# Shaping a nanobody against a Bosea DUF6894 protein

The target is a DUF6894 domain-containing protein from an unclassified Bosea, possibly a single domain of it. The site spans several strands and their neighboring loops, where aspartates and arginines lie among small nonpolar residues.

Target sequence: MARFYFDTDDGTAADADDEGVDFPDRESAKNAAHAILAVMIGEKLPISDNIGLRVVVRDEYGRPFYRAGLNLEGAEIPQA

Starting nanobody: EVQLVESGGGLVQAGGSLRLSCVASGITSSSFVMAWYRQPPGNERDWVATISGSRKFYADSVKGRFTVSRDNAKNTLYLQMNSLEPEDTATYYCWDAFNDIWGQGTLVTVSS

A model of the two together, with the target as the first chain:
Amino acid sequence: MARFYFDTDDGTAADADDEGVDFPDRESAKNAAHAILAVMIGEKLPISDNIGLRVVVRDEYGRPFYRAGLNLEGAEIPQA
Amino acid sequence: EVQLVESGGGLVQAGGSLRLSCVASGITSSSFVMAWYRQPPGNERDWVATISGSRKFYADSVKGRFTVSRDNAKNTLYLQMNSLEPEDTATYYCWDAFNDIWGQGTLVTVSS
Repeated sequence: MARFYFDTDDGTAADADDEGVDFPDRESAKNAAHAILAVMIGEKLPISDNIGLRVVVRDEYGRPFYRAGLNLEGAEIPQA
Repeated sequence: EVQLVESGGGLVQAGGSLRLSCVASGITSSSFVMAWYRQPPGNERDWVATISGSRKFYADSVKGRFTVSRDNAKNTLYLQMNSLEPEDTATYYCWDAFNDIWGQGTLVTVSS
């Protein structure tokens, strides 16, 4: 078990994780980062045509080792 | 587009000090998590320091000698390097973690 830290940016605000969460390994922490993005996108829908979500995972020493993101890109189709 | 430009590298004697700067242009809120890495000649890029919000983290090899900081008004990340050793010789890179953007690097050479 090691403590991992999940810093996030939802396109409007960034948040540093000061508490952390314990996982058995880095792979489990990476999967948790994906779950965090899924929650974040659920909170943003259906408000904007463009959403950029980011997470960075840091180890117990503060070293970043994984990053992930989701993008939603919507656009009107030009009409003649 | 976010760009990072490092400066402040150069030749310095062992025991000396340098301050590196990393200026960010095309600013976004995602510059919240930034880090310094270094690549010694012929070696892989190694983590040096991270700043996340107000929190600062250091590799064991630089603790007590290096200080990471930033000036949000200038969109500039700093690395103050004191008590430099020949083993600190490397190209130093800044990194924007959320955007996955690297600077071009600045060379630091520490002579004995």

All structures here, and all gains, losses and ties in binding, are computed rather than measured. Numbering runs sequentially along each chain, not by an antibody scheme. Substitutions are always in the nanobody, whose binding loops are CDR1, CDR2 and CDR3, and residues are the nanobody's unless assigned to the target.

## Across the binding loops

Q: Do serine 29 to asparagine and alanine 97 to threonine, made together, do anything to binding?

A: Yes, they greatly weaken predicted binding. Position 29 still only grazes target Asp9. Thr97 keeps alanine's contact with target Val56 and its backbone hydrogen bond to target Arg67, and also reaches target Pro64. These contacts do not explain the loss.

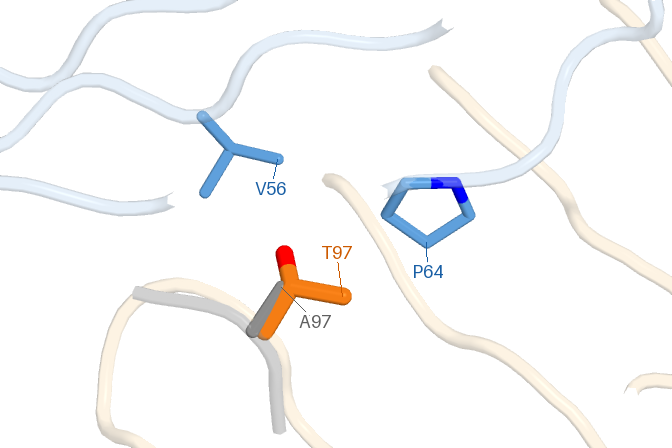
Alanine 97 to threonine beside target Val56 and Pro64, with the old side chain gray, the new one orange and target residues blue. Throughout, dashed lines are the polar contacts of just the one model drawn; the text goes by what most predictions agree on, which may be fewer bonds.

Q: With serine 29 to threonine, phenylalanine 32 to leucine and phenylalanine 98 to tryptophan, does the nanobody bind more tightly?

A: No, it is predicted to bind far less tightly, and it cannot be placed reliably. Phe32 had rested on target residues 14 to 16, and Phe98 across target strand residues 7 to 9 and 54 to 56. Reshaping both may spoil the fit.

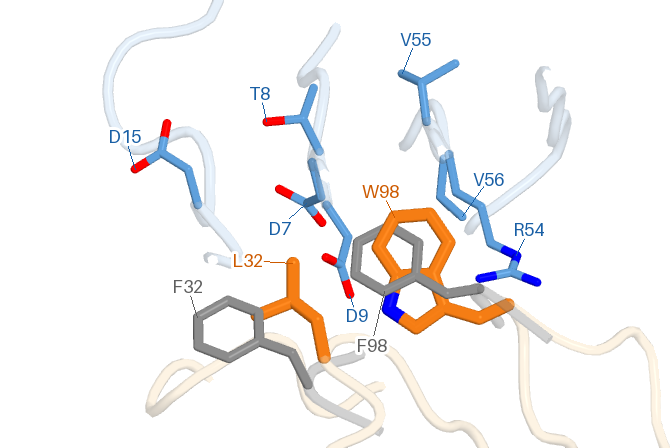
Phenylalanine 98 to tryptophan and phenylalanine 32 to leucine, with target Asp7, Asp15 and Val56.

## CDR2 and the surface around target Arg58

Q: What is the verdict on arginine 55 to glutamine, phenylalanine 57 to tyrosine and aspartate 100 to glutamate?

A: Unfavorable: much weaker computed binding. Gln55 touches target Asp18 but gives up the salt bridge. Tyr57 gains a hydrogen bond to target Arg58 and leaves target Tyr61, while Glu100 keeps the salt bridge to target Arg67. No single substitution can be blamed.

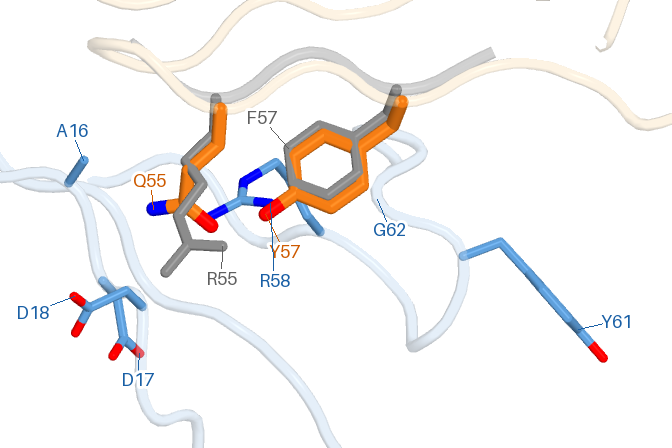
Phenylalanine 57 to tyrosine and arginine 55 to glutamine, with target Asp18, Arg58 and Tyr61.

Q: Can phenylalanine 57 to asparagine be regarded as beneficial?

A: No, it is predicted to be inconsequential, so the starting design stays. Asn57 remains against target Tyr61 and Gly62 but loses target Arg58. Arg55 gains a hydrogen bond to the backbone of target Asp18 while nearing the like charge of target Arg58, effects that may cancel.

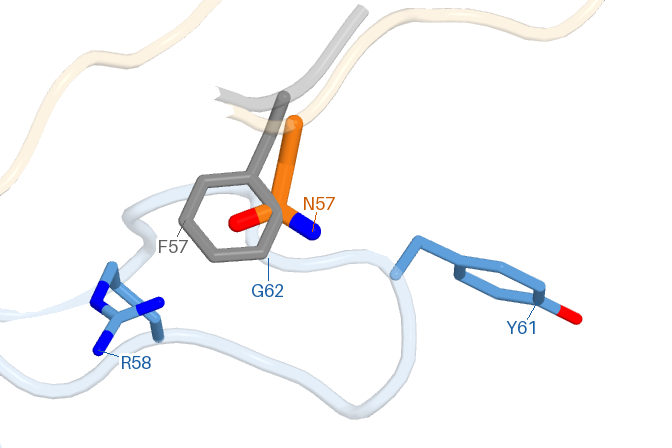
Phenylalanine 57 to asparagine, with target Arg58, Tyr61 and Gly62.

Q: Does serine 52 to threonine raise, lower or preserve binding?

A: It raises predicted binding and is carried forward. Threonine keeps serine's hydrogen bond to target Asp7 and now also leans on target Arg58. Its extra methyl group probably adds packing while leaving the hydroxyl in place.

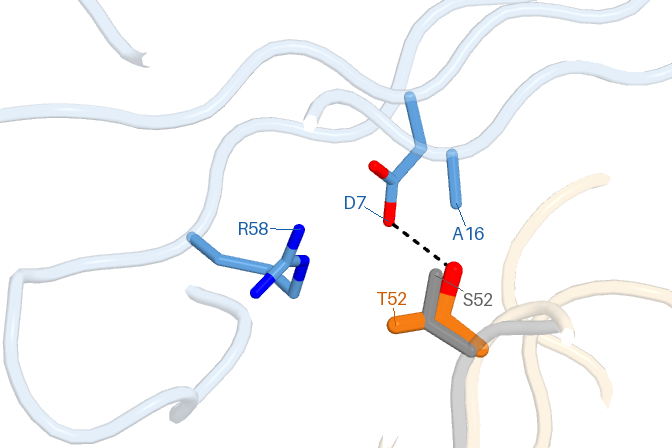
Serine 52 to threonine, with target Asp7, Ala16 and Arg58.

Q: How does phenylalanine 57 to tryptophan compare with the best design so far?

A: It is modelled to bind far more weakly. Trp57 meets target Tyr61 and Gly62 but not Arg58, just as the harmless asparagine did. Here, however, Thr52 loses its hydrogen bond to target Asp7 and Arg55 its salt bridge to target Asp18, suggesting that the bulky ring displaces its neighbors.

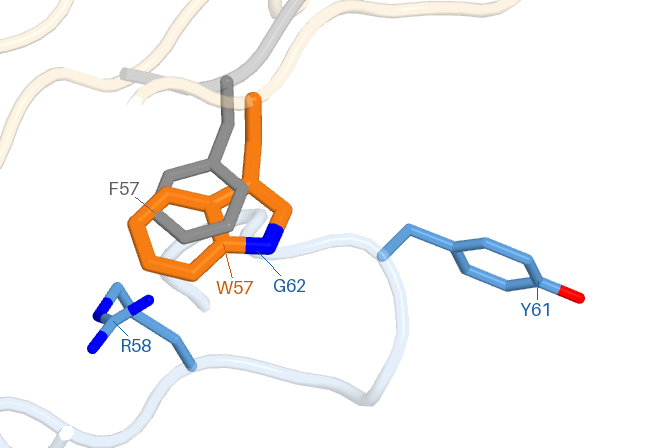
Phenylalanine 57 to tryptophan, with target Arg58, Tyr61 and Gly62.

Q: Does phenylalanine 57 to lysine affect binding at all?

A: Yes, predicted binding falls sharply. Lys57 retains only target Gly62, and Thr52 shifts its packing from target Arg58 to target Asp7. A positive charge is plausibly unwelcome so near that arginine, where neutral asparagine is tolerated.

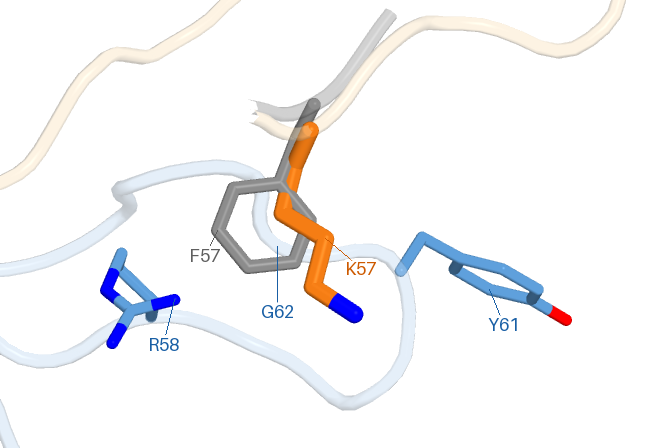
Phenylalanine 57 to lysine, with target Arg58, Tyr61 and Gly62.

## CDR3 and the target's strands

Q: Do serine 31 to aspartate and phenylalanine 98 to valine give tighter binding than the best design so far?

A: Yes, the prediction is tighter, and both are kept. Asp31 merely brushes target Ala14, where serine had no lasting contact. Val98 gives up the ring's broad packing, but its backbone hydrogen bonds to target Arg54 as well as Arg67. Meanwhile Phe32 leaves target Asp15 and Ala16 for target Asp7, Thr8 and Asp9. One ring seems to inherit the surface the other vacates, though this round cannot separate the two substitutions.

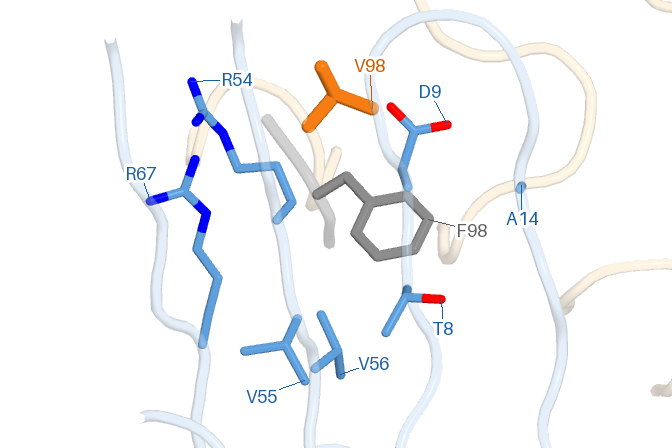
Phenylalanine 98 to valine, with target Asp9, Arg54, Val56 and Arg67.

Q: What is the verdict on serine 29 to leucine, arginine 55 to asparagine and valine 98 to tyrosine?

A: Favorable: stronger computed binding, and all three are carried forward. Tyr98 keeps the backbone bonds, lies against target Asp9 and Arg54, and hydrogen bonds to the backbone of target Gly52. Asn55 replaces the salt bridge to target Asp18 with a hydrogen bond. Position 29 has no stable contact before or after. Tyrosine's reach is an appealing explanation, but it is not tested alone.

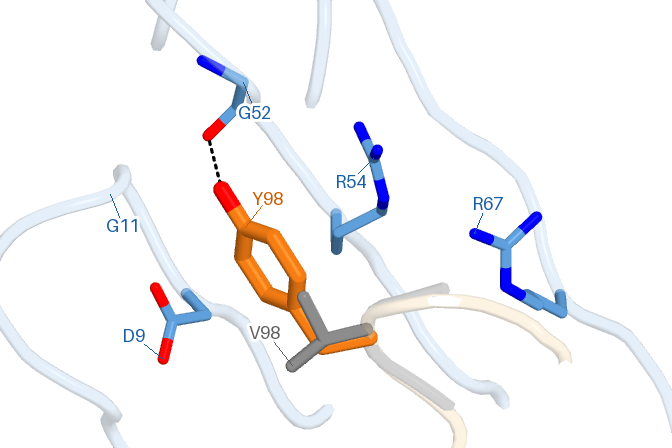
Valine 98 to tyrosine, with target Asp9, Gly52 and Arg54.

## CDR1 and the loops beside it

Q: Are phenylalanine 32 to tyrosine, glycine 53 to alanine and phenylalanine 57 to tyrosine beneficial together?

A: No, they are predicted to be highly detrimental. Phe32 had spanned target residues 7 to 9 and 54 to 56, whereas Tyr32 keeps only target Ala14 and hydrogen bonds to target Asp9. Tyr57 loses target Arg58, and position 53 still skims target Ala16. New hydrogen bonds from Thr52 and Ser54 to target Asp18 apparently cannot compensate.

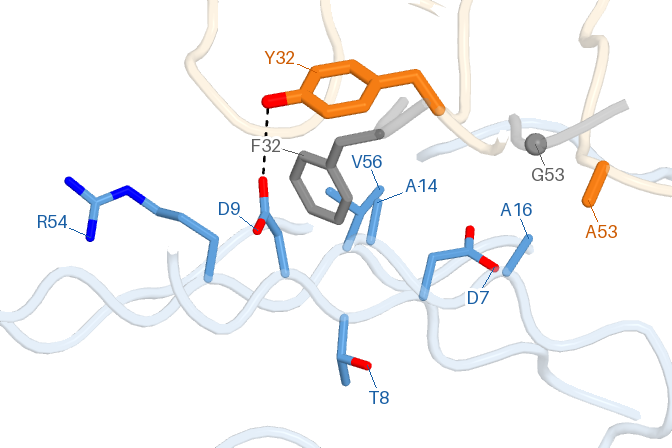
Phenylalanine 32 to tyrosine and glycine 53 to alanine, with target Asp9, Ala14 and Ala16.

Q: Do phenylalanine 32 to tyrosine and tyrosine 98 to histidine raise, lower or preserve binding?

A: They lower predicted binding. This time Tyr32 keeps most of the packing and hydrogen bonds to the backbone of target Asp7 and Val56. His98 bonds to target Asp9 but loses tyrosine's packing and its bond to target Gly52. Both His98 and Ala97 lose their backbone bonds to target Arg67, so a loosened CDR3 may contribute.

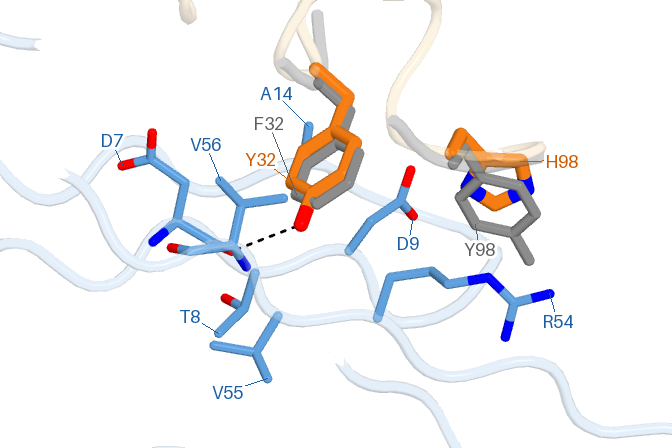
Phenylalanine 32 to tyrosine and tyrosine 98 to histidine, with target Asp7, Asp9, Arg54 and Val56.

Q: How does phenylalanine 32 to methionine compare with the best design so far?

A: It is expected to bind much more weakly. Met32 abandons the strands and only grazes target Ala14, while Tyr98 trades its bond to target Gly52 for one to target Thr8. Being hydrophobic seems insufficient here without a flat, rigid ring.

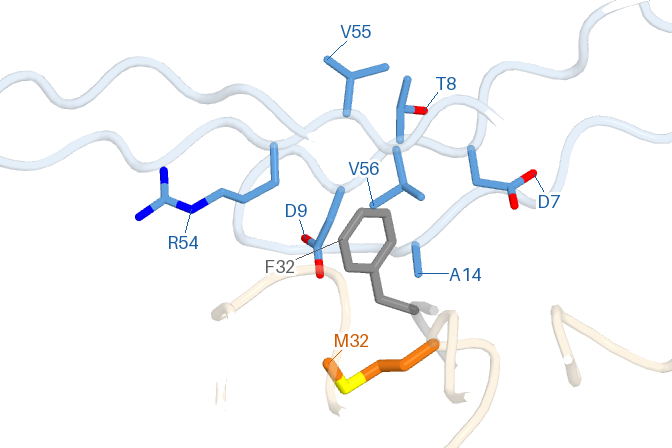
Phenylalanine 32 to methionine, with target Thr8, Ala14 and Val56.

Q: Do serine 30 to tyrosine, phenylalanine 57 to tryptophan and alanine 97 to glutamate change binding?

A: Yes, they weaken computed binding greatly. Glu97 adds salt bridges to target Arg54 and Arg67, but Tyr30 loses serine's faint touch on target Asp9, Trp57 leaves target Tyr61, and Asn55 loses its bond to target Asp18. Trp57 is costly alone, so glutamate's own effect remains unknown.

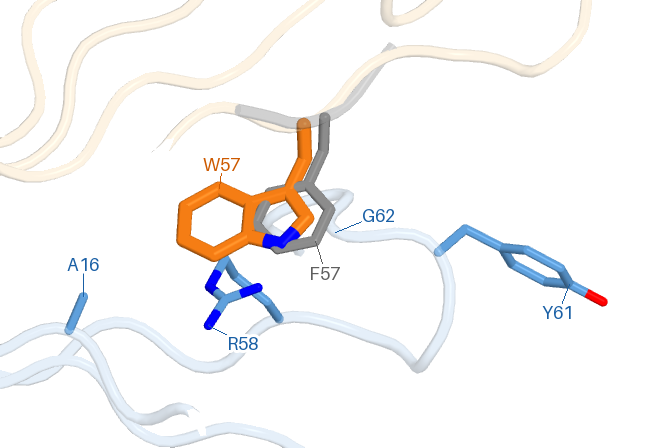
Phenylalanine 57 to tryptophan, with target Ala16, Arg58, Tyr61 and Gly62.

Q: With phenylalanine 32 to alanine and serine 54 to alanine, is binding tighter?

A: No, it is predicted to be less tight. Neither alanine holds a steady contact, but nor did Ser54, which points to the missing ring. Tyr98 and Ala97 pick up target Asp7 and Val56, respectively. The contacts do not clearly explain why this costs less than methionine.

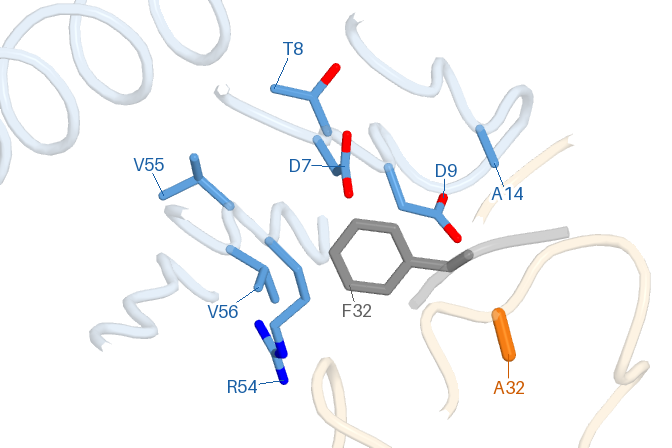
Phenylalanine 32 to alanine, with target Asp7, Ala14 and Val56.

Q: What is the verdict on phenylalanine 32 to isoleucine with threonine 50 to valine?

A: Unfavorable: far weaker predicted binding, with no dependable model of the complex. Isoleucine lacks the ring that covered the strands, and valine lacks the hydroxyl that bonded to the backbone of target Gly62. Either loss could matter.

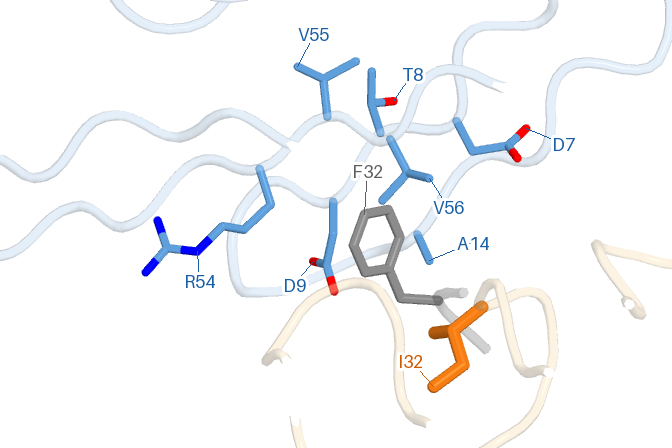
Phenylalanine 32 to isoleucine, with target Asp7, Arg54 and Val56.

Q: Can phenylalanine 32 to tyrosine be beneficial on its own?

A: No, it is computed to be strongly detrimental. Tyr32 bonds to target Asp9 and touches target Ala14 but loses its packing on the strands, and Thr52 loses its bond to target Asp7. The hydroxyl may be hard to accommodate beside Tyr98, since the same ring stays seated in the round with His98.

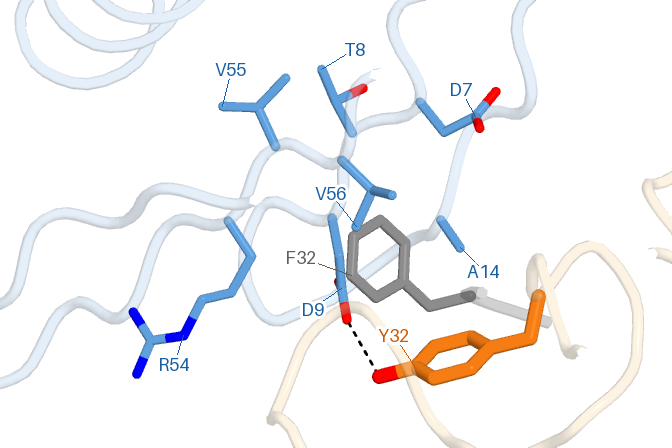
Phenylalanine 32 to tyrosine, with target Asp7, Asp9 and Ala14.

Q: Do valine 33 to arginine and tyrosine 98 to arginine raise, lower or preserve binding?

A: They lower predicted binding steeply, leaving the nanobody's placement uncertain. Val33 had fitted against target Asp7 and Val56, and Tyr98 against target Asp9 and Arg54. Long, positive side chains may crowd this surface or be repelled by its arginines.

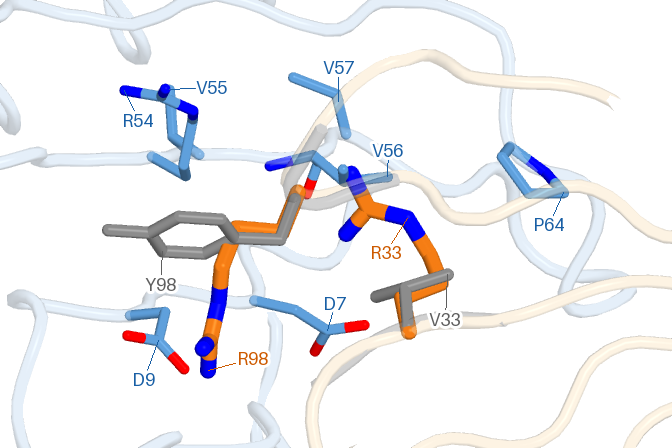
Tyrosine 98 to arginine and valine 33 to arginine, laid onto the earlier design's pose, with target Asp7, Asp9, Arg54 and Val56.

## The whole interface

The best design overall carries Leu29, Asp31, Thr52, Asn55 and Tyr98. It is predicted to bind far better than the start, with a confidently modelled interface.

Final sequence: EVQLVESGGGLVQAGGSLRLSCVASGITLSDFVMAWYRQPPGNERDWVATITGSNKFYADSVKGRFTVSRDNAKNTLYLQMNSLEPEDTATYYCWDAYNDIWGQGTLVTVSS

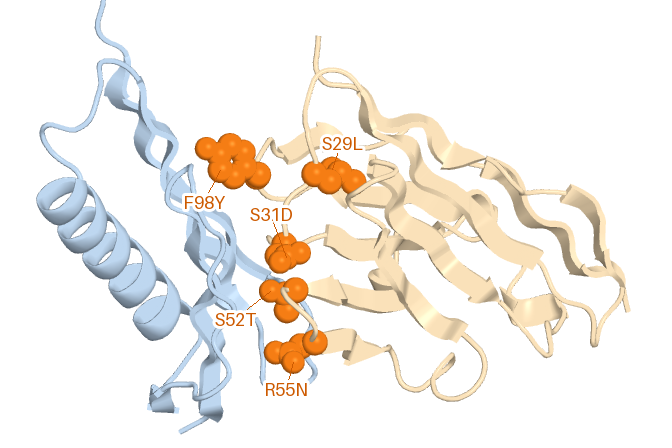
The final complex, with the target pale blue, the nanobody pale orange and side chains that differ from the start as orange spheres.

The predictions favor phenylalanine at position 32, spread over the target's strands, with compact Val33 beside it. In CDR3 they favor Tyr98 against target Asp9 and Arg54, and backbone hydrogen bonds to target Arg54 and Arg67. In CDR2 they favor small polar side chains facing the aspartates: Thr52 at target Asp7, the only gain isolated, and Asn55 at target Asp18. Position 57 suits a neutral residue no larger than phenylalanine. Trp47, Thr50 and Trp95 hold the target's loop from Gly62 to Pro64, while Leu29 and Asp31 have no demonstrated role.

The predictions argue against replacing Phe32, even with tyrosine, against tryptophan or lysine at 57, and against paired arginines at 33 and 98. They give little reason to accept a new hydrogen bond or salt bridge at the price of established packing.